Client: The target is a bacterial N6 adenine-specific DNA methyltransferase N-terminal domain-containing protein. Its largely helical site mixes greasy and aromatic side chains with charges of both signs. How can a minibinder cover the former while accommodating the latter?

Target: MVTGTLRGQIDRIWDAFWSGGISNPLEVIEQITYLLFIKRLDELHTLEEVKANRFHQPMERTIFPEGADPRGRAYEDFRWSRFKHMAPAEMYTVVAEHLFPFLRTL

Starting binder: SSEEIKAMKEAMKELEKIKKELEKLIKAKKKGDPKADKKLKKAKKKAKEFLKAVGDAVKASDDEFKELADIIKEFQALVIKPNQ

Co-folded model of the target and the binder:
Amino acid sequence: MVTGTLRGQIDRIWDAFWSGGISNPLEVIEQITYLLFIKRLDELHTLEEVKANRFHQPMERTIFPEGADPRGRAYEDFRWSRFKHMAPAEMYTVVAEHLFPFLRTL
Amino acid sequence: SSEEIKAMKEAMKELEKIKKELEKLIKAKKKGDPKADKKLKKAKKKAKEFLKAVGDAVKASDDEFKELADIIKEFQALVIKPNQ
Repeated sequence: MVTGTLRGQIDRIWDAFWSGGISNPLEVIEQITYLLFIKRLDELHTLEEVKANRFHQPMERTIFPEGADPRGRAYEDFRWSRFKHMAPAEMYTVVAEHLFPFLRTL
Repeated sequence: SSEEIKAMKEAMKELEKIKKELEKLIKAKKKGDPKADKKLKKAKKKAKEFLKAVGDAVKASDDEFKELADIIKEFQALVIKPNQ
């Protein structure tokens, strides 16, 4: 079955930004970009976990550290696999107060 | 890999340049600059191509983009303060 393309979804979001009355479209561009990065970072972290477990070795690179960030939020909550299932208000708080600072200091 | 993280850092810098250019041109359009419309259209196209390049680089699926679009819509619903 042929589904919509990646570019088609971007076009749809983009048109809503500029023609549909979206407030603060510059923030939305940042949100999209950073969320895509978190998704990929979670994939990379998962691959490192699988490799470390399979070969009985420590992870070569720890993308999401153990413990909590400076504001007390567990880094595990930054992973796309956990984050995307949160309630919207919690997601917004995590994105603004935790995820974006985390990404800016990679 | 460390190369992907480095590429993400570079992309975040490019994003900031794109945002600054868009902000400047949006302000110029509001002031009635006759050249701003054409420049803004070009800058919007550049921003869209940037997003497409990011999506391609991270290999985002259509379903993942739909999830992301739904998240952004929910964020917009949570923002109460209107723009002037």

Consultant: The binder offers three helices, and each candidate alters the parent sequence, the best design so far. All structures and outcomes here are computed, not measured. Swapped residues belong to the binder, and the partners they touch belong to the target.

Client: What does A11P/L51F do? A11 in helix 1 touches F37, and L51 in helix 2 meets W14, I29 and I32.

Consultant: It is predicted to bind worse. P11 keeps F37, but F51 loses I32. Proline may strain the helix, or the ring may fit poorly.

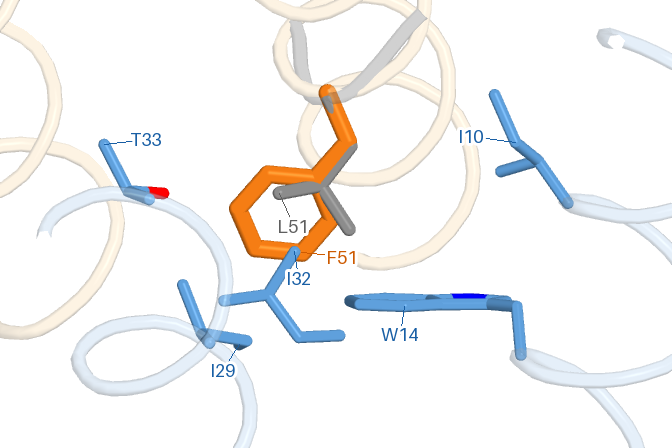
L51F near target W14, I29 and I32, with the old side chain gray, the new one orange and target residues blue. Each close-up shows one of several predicted models, with close polar atoms joined by dashes; the text goes by what most predictions agree on, which may be fewer bonds.

Client: And F50H/I72V/F75L? F50 rests on T33. In helix 3, I72 touches V28, Q31 and I32, while F75 covers M91, Y92 and V95.

Consultant: The calculation disfavors it. H50 has no stable partner, V72 trades Q31 for F17, and L75 adds Q31. Each swap sheds hydrophobic bulk, which may be the cost.

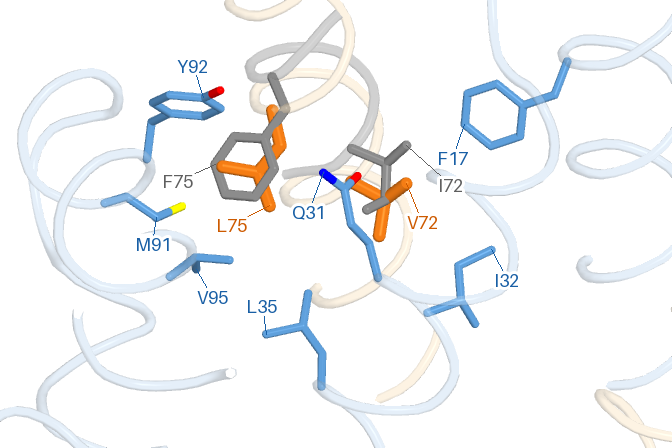
F75L and I72V near target F17, I32, M91 and Y92.

Client: In I26F/K48R, the original I26 touches W18, and K48 lies on W14 while pairing with D11.

Consultant: Predicted binding hardly changes. F26 adds P25 and R48 adds a salt bridge to D15, so extra contacts need not bring a gain.

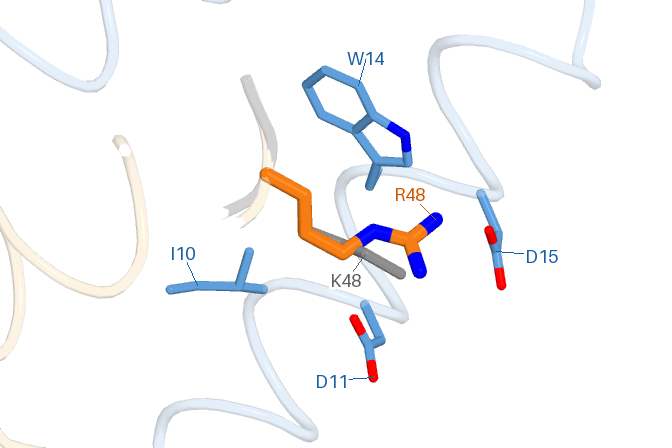
K48R near target D11, W14 and D15.

Client: What about E23R/G55R? E23 leans on L26, and G55 only grazes L6 and L36.

Consultant: The calculation has no real preference. R23 keeps L26 and R55 lies against L6 and I10, while binder I26 leaves W18. Gains and losses may cancel.

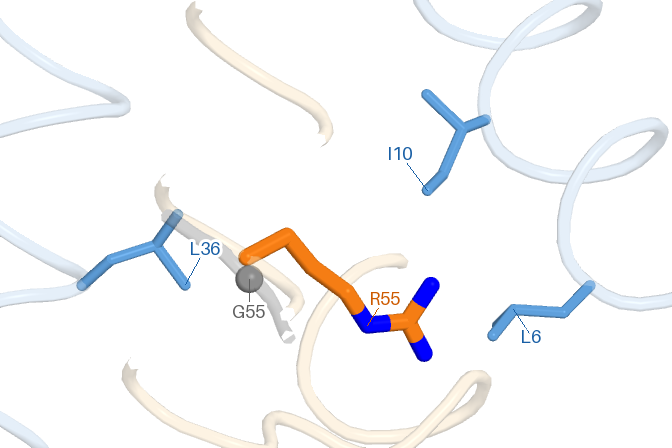
G55R near target L6, I10 and L36.

Client: How does E23L/K44M/E74D fare? Those residues touch L26, the W14 and W18 pair, and P88, respectively.

Consultant: It is predicted to bind about as well, so the starting design remains the parent sequence. All keep their partners, suggesting that these contacts depend little on charge.

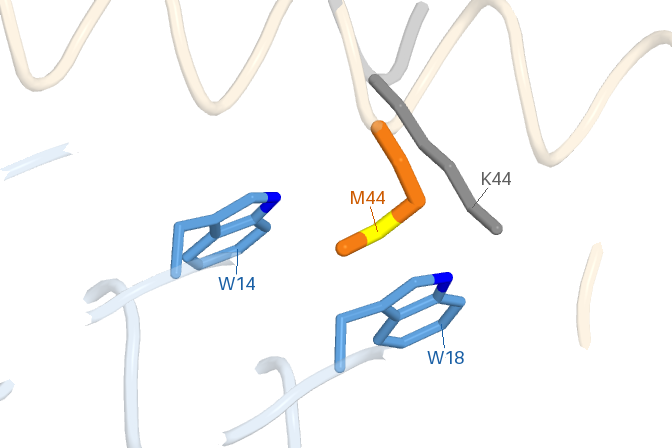
K44M near target W14 and W18.

Client: And K44R/K66L? K44 in helix 2 lies on those tryptophans, while K66 in helix 3 has no lasting partner.

Consultant: This candidate is predicted to bind better and becomes the parent sequence. R44 touches W18 and hydrogen-bonds to the W14 backbone, L66 packs against Q9 and I13, and binder L40 reaches W18. Arginine's flat tip suits aromatic neighbors and leucine can shield I13 from water, so either could contribute.

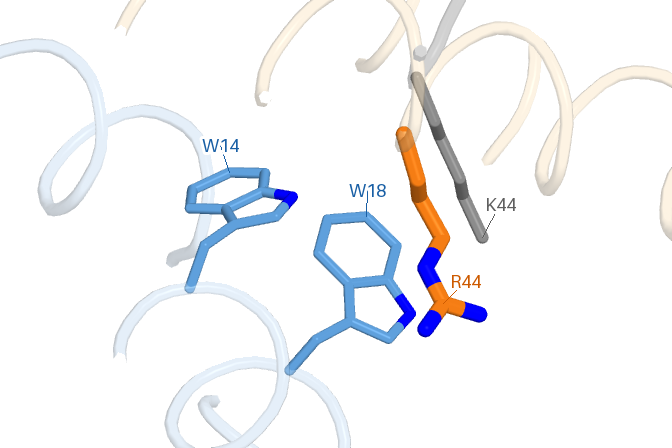
K44R near target W14 and W18.

Client: Consider K48Y/L51W. K48 now pairs with D11 and D15 beside W14, and L51 contacts W14, I29 and I32.

Consultant: Binding is predicted to be far weaker. Y48 hydrogen-bonds to D11 but cannot form salt bridges, and W51 trades I29 for I10 and I13. Lost charge pairing and crowding are both plausible causes.

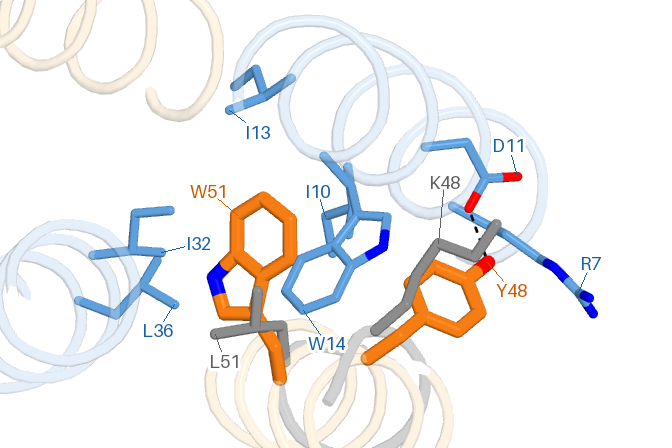
L51W and K48Y near target I10, D11, I13 and W14.

Client: What of K59F/L66F? K59, in a loop, sits near the like-charged R40, and L66 touches Q9 and I13.

Consultant: The calculation strongly disfavors it. F59 reaches L6, L36 and K39, but F66 loses I13, and binder R44 loses its backbone hydrogen bond. The rings may shift the helices enough to outweigh any relief from repulsion.

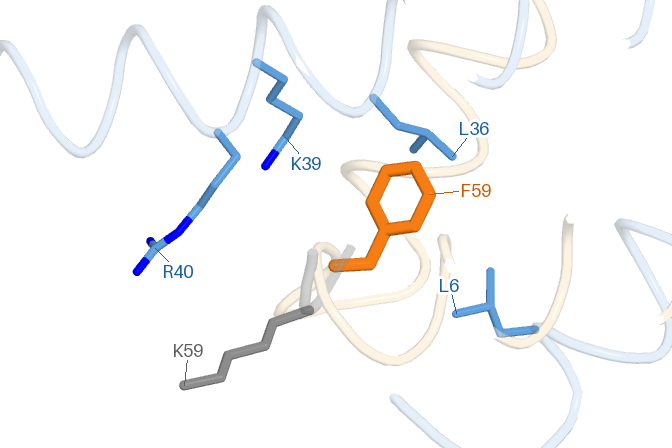
K59F near target L6, L36, K39 and R40.

Client: Take I5F/K48F/A69I. I5 touches L106, K48 pairs with D11 and D15, and A69 faces I13.

Consultant: It is predicted to impair binding. F5 moves to L41, R61 and I63, I69 keeps I13, and F48 packs against I10, D11 and W14 without salt bridges. With the tyrosine and arginine candidates, this suggests that position 48 prefers positive charge, though none changes it alone.

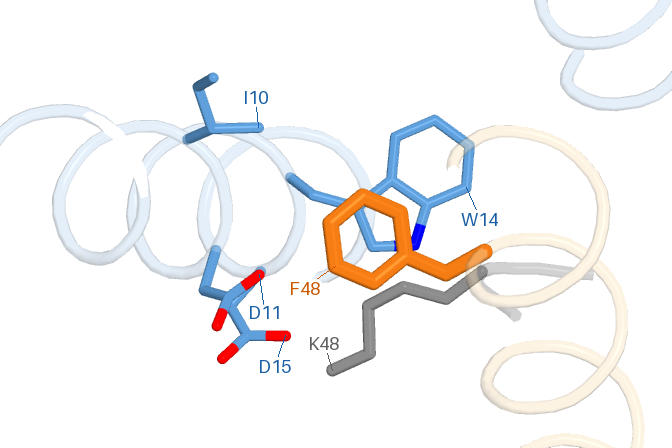
K48F near target D11, W14 and D15.

Client: And L15M/L68I/F75K? L15 spans I29, E30, T33 and Y34, L68 meets I32, L35 and L36, and F75 covers Q31, M91, Y92 and V95.

Consultant: That one is predicted to bind more weakly. M15 keeps its partners, I68 trades I32 for K39 and W80, and K75 touches only P88. Abandoning the hydrophobic patch around Y92 is a likely cost.

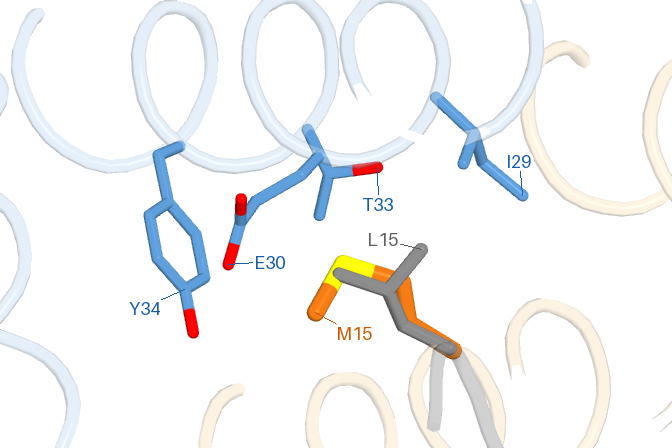
L15M near target I29, E30, T33 and Y34.

Client: What happens with L51F/D62Q? L51 sits among W14, I29 and I32, and D62 begins helix 3 against T5.

Consultant: It is predicted to bind far worse. F51 exchanges I29 for I10, and Q62 moves to Q9. Every candidate with an aromatic at 51 is disfavored, hinting that this space suits leucine, although each carries another swap.

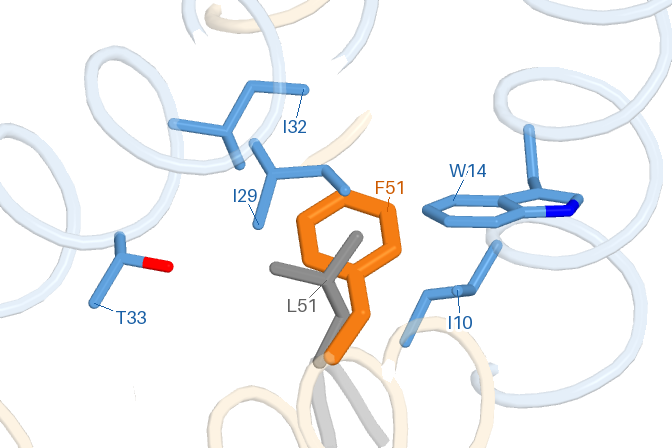
L51F near target I10, W14, I29 and I32.

Client: How about L15W/L78I? L15 lies along I29, E30, T33 and Y34, and L78 touches P88 and A89.

Consultant: Predicted binding stays about level, and the parent sequence stands. W15 gives up T33 and Y34 but gains L26 and a hydrogen bond to E30, while I78 trades A89 for Y92. These look like even exchanges.

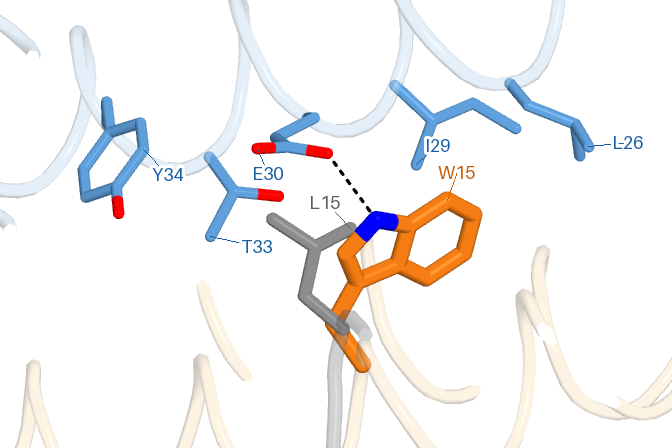
L15W near target L26, I29 and E30.

Client: In R44A/E64R, R44 starts out bonded to the W14 backbone and touching W18, while E64 pairs with K39 near E43.

Consultant: The swaps are predicted to impair binding. A44 retains both contacts, so that hydrogen bond does not need arginine. R64 faces K39 and K84, probably replacing attraction with repulsion.

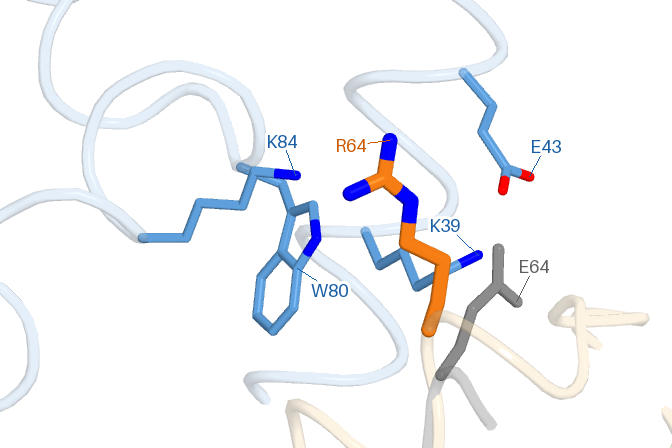
E64R near target K39, E43 and K84.

Client: And L40Y/F50E, both in helix 2? L40 touches W18, and F50 rests on T33.

Consultant: The predicted binding is much worse. Y40 keeps W18, but E50 finds no steady partner, as with histidine earlier. Position 50 may need a hydrophobic side chain, though tyrosine could share the blame.

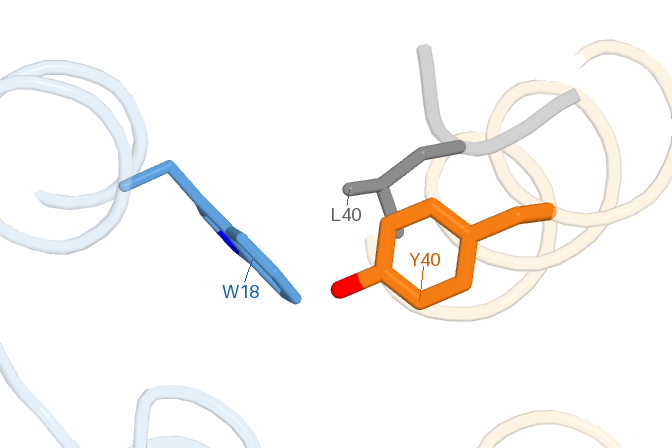
L40Y near target W18.

Client: What about L40I/E64A/E67Y? L40 meets W18, while E64 and E67 pair with K39 and K84, respectively.

Consultant: It is disfavored by the calculation. I40 leaves W18, and A64 merely touches K39. Y67 packs against W80 and K84 and hydrogen-bonds to the latter's backbone, which apparently cannot offset the lost salt bridges and packing.

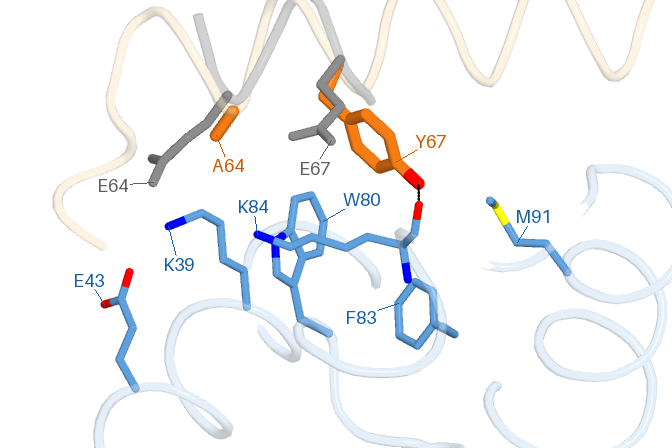
E67Y and E64A near target K39, W80 and K84.

Client: Consider M8Y/L15I in helix 1. M8 touches F37, R40 and L41, and L15 spans I29, E30, T33 and Y34.

Consultant: This is predicted to bind far more weakly. Y8 keeps F37 but turns toward Y34, L103 and L106, hydrogen-bonding to the L103 backbone. Binder M12 loses F37 and L103, and I15 loses E30 and Y34. The rigid ring may displace its neighbor, and isoleucine may cover its patch less well.

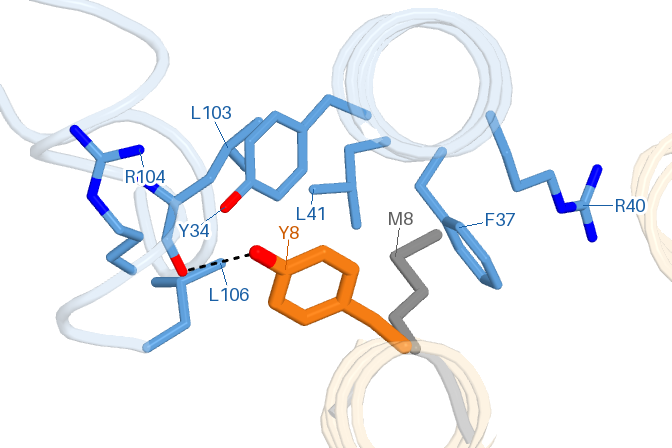
M8Y near target Y34, F37, L103 and L106.

Client: And V58T/D62A? V58 ends helix 2 against L36, F37 and R40, and D62 touches T5.

Consultant: The calculation favors it, making it the parent sequence. T58 keeps the same partners, A62 touches T3, and binder D63 hydrogen-bonds to T3. A small residue at 62 may let the target's N-terminal loop settle, but the contacts offer no firm explanation.

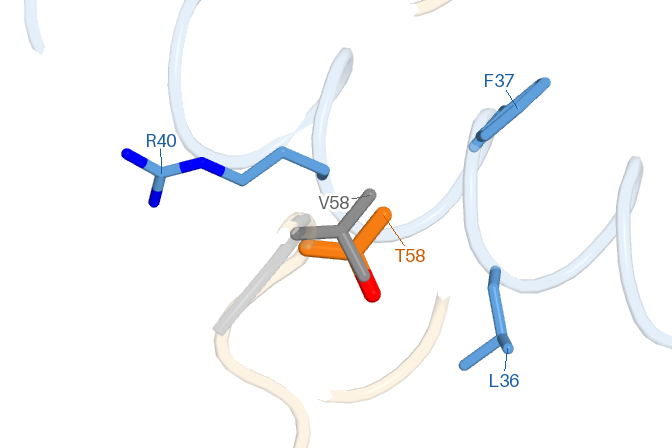
V58T near target L36, F37 and R40.

Client: What does M12K/E49L/L68I do? M12 touches Y34, F37 and L103, E49 pairs with R7 but lies near D11, and L68 meets I32, L35 and L36.

Consultant: It is predicted to bind more tightly and is carried forward. K12 keeps Y34 and hydrogen-bonds to the backbone of L103, R104 and L106, plausibly because lysine suits the exposed carbonyls at a helix end. L49 has no steady partner, shedding both attraction and repulsion, and I68 trades I32 for W80. L68I also appears in a disfavored candidate, so its own effect is unclear.

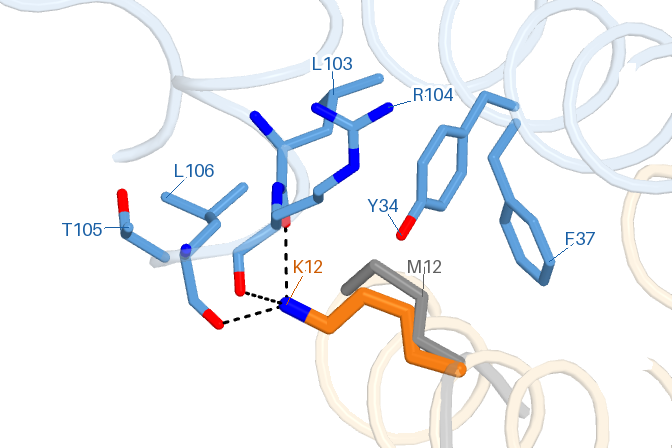
M12K near target Y34, L103, R104 and L106.

Client: Which design is best overall?

Consultant: That one, combining M12K/K44R/E49L/V58T/D62A/K66L/L68I. It is predicted to bind far better than the start, with a confidently modelled interface.

Final binder: SSEEIKAMKEAKKELEKIKKELEKLIKAKKKGDPKADKKLKKARKKAKLFLKAVGDATKASADEFLEIADIIKEFQALVIKPNQ

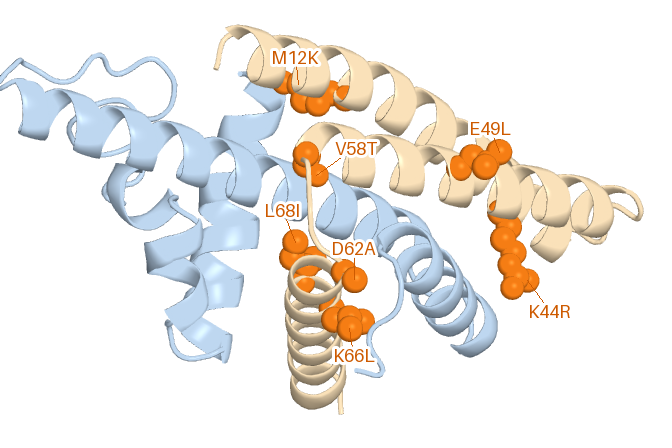
The final complex, with the target pale blue, the binder pale orange and side chains that differ from the start as orange spheres.

Client: So what does this target want?

Consultant: The predictions favor a fitted hydrophobic center, though grouped swaps leave individual roles inferred. That means flexible binder M8 against F37, L15 along I29 to Y34, F50 on T33, L51 between W14, I29 and I32, L66 on I13, and F75 over M91, Y92 and V95.

Around it, they favor complementary polar groups: binder K12 at the backbone near L103, R44 beside W18 and D15, a positive residue at 48 for D11 and D15, and glutamates at 64 and 67 for K39 and K84. Binder T58 and a small residue at 62 are favored together.

They argue against aromatics at binder positions 8, 48, 51, 59 and 66, polar replacements for F50 or F75, and positive charge at 64.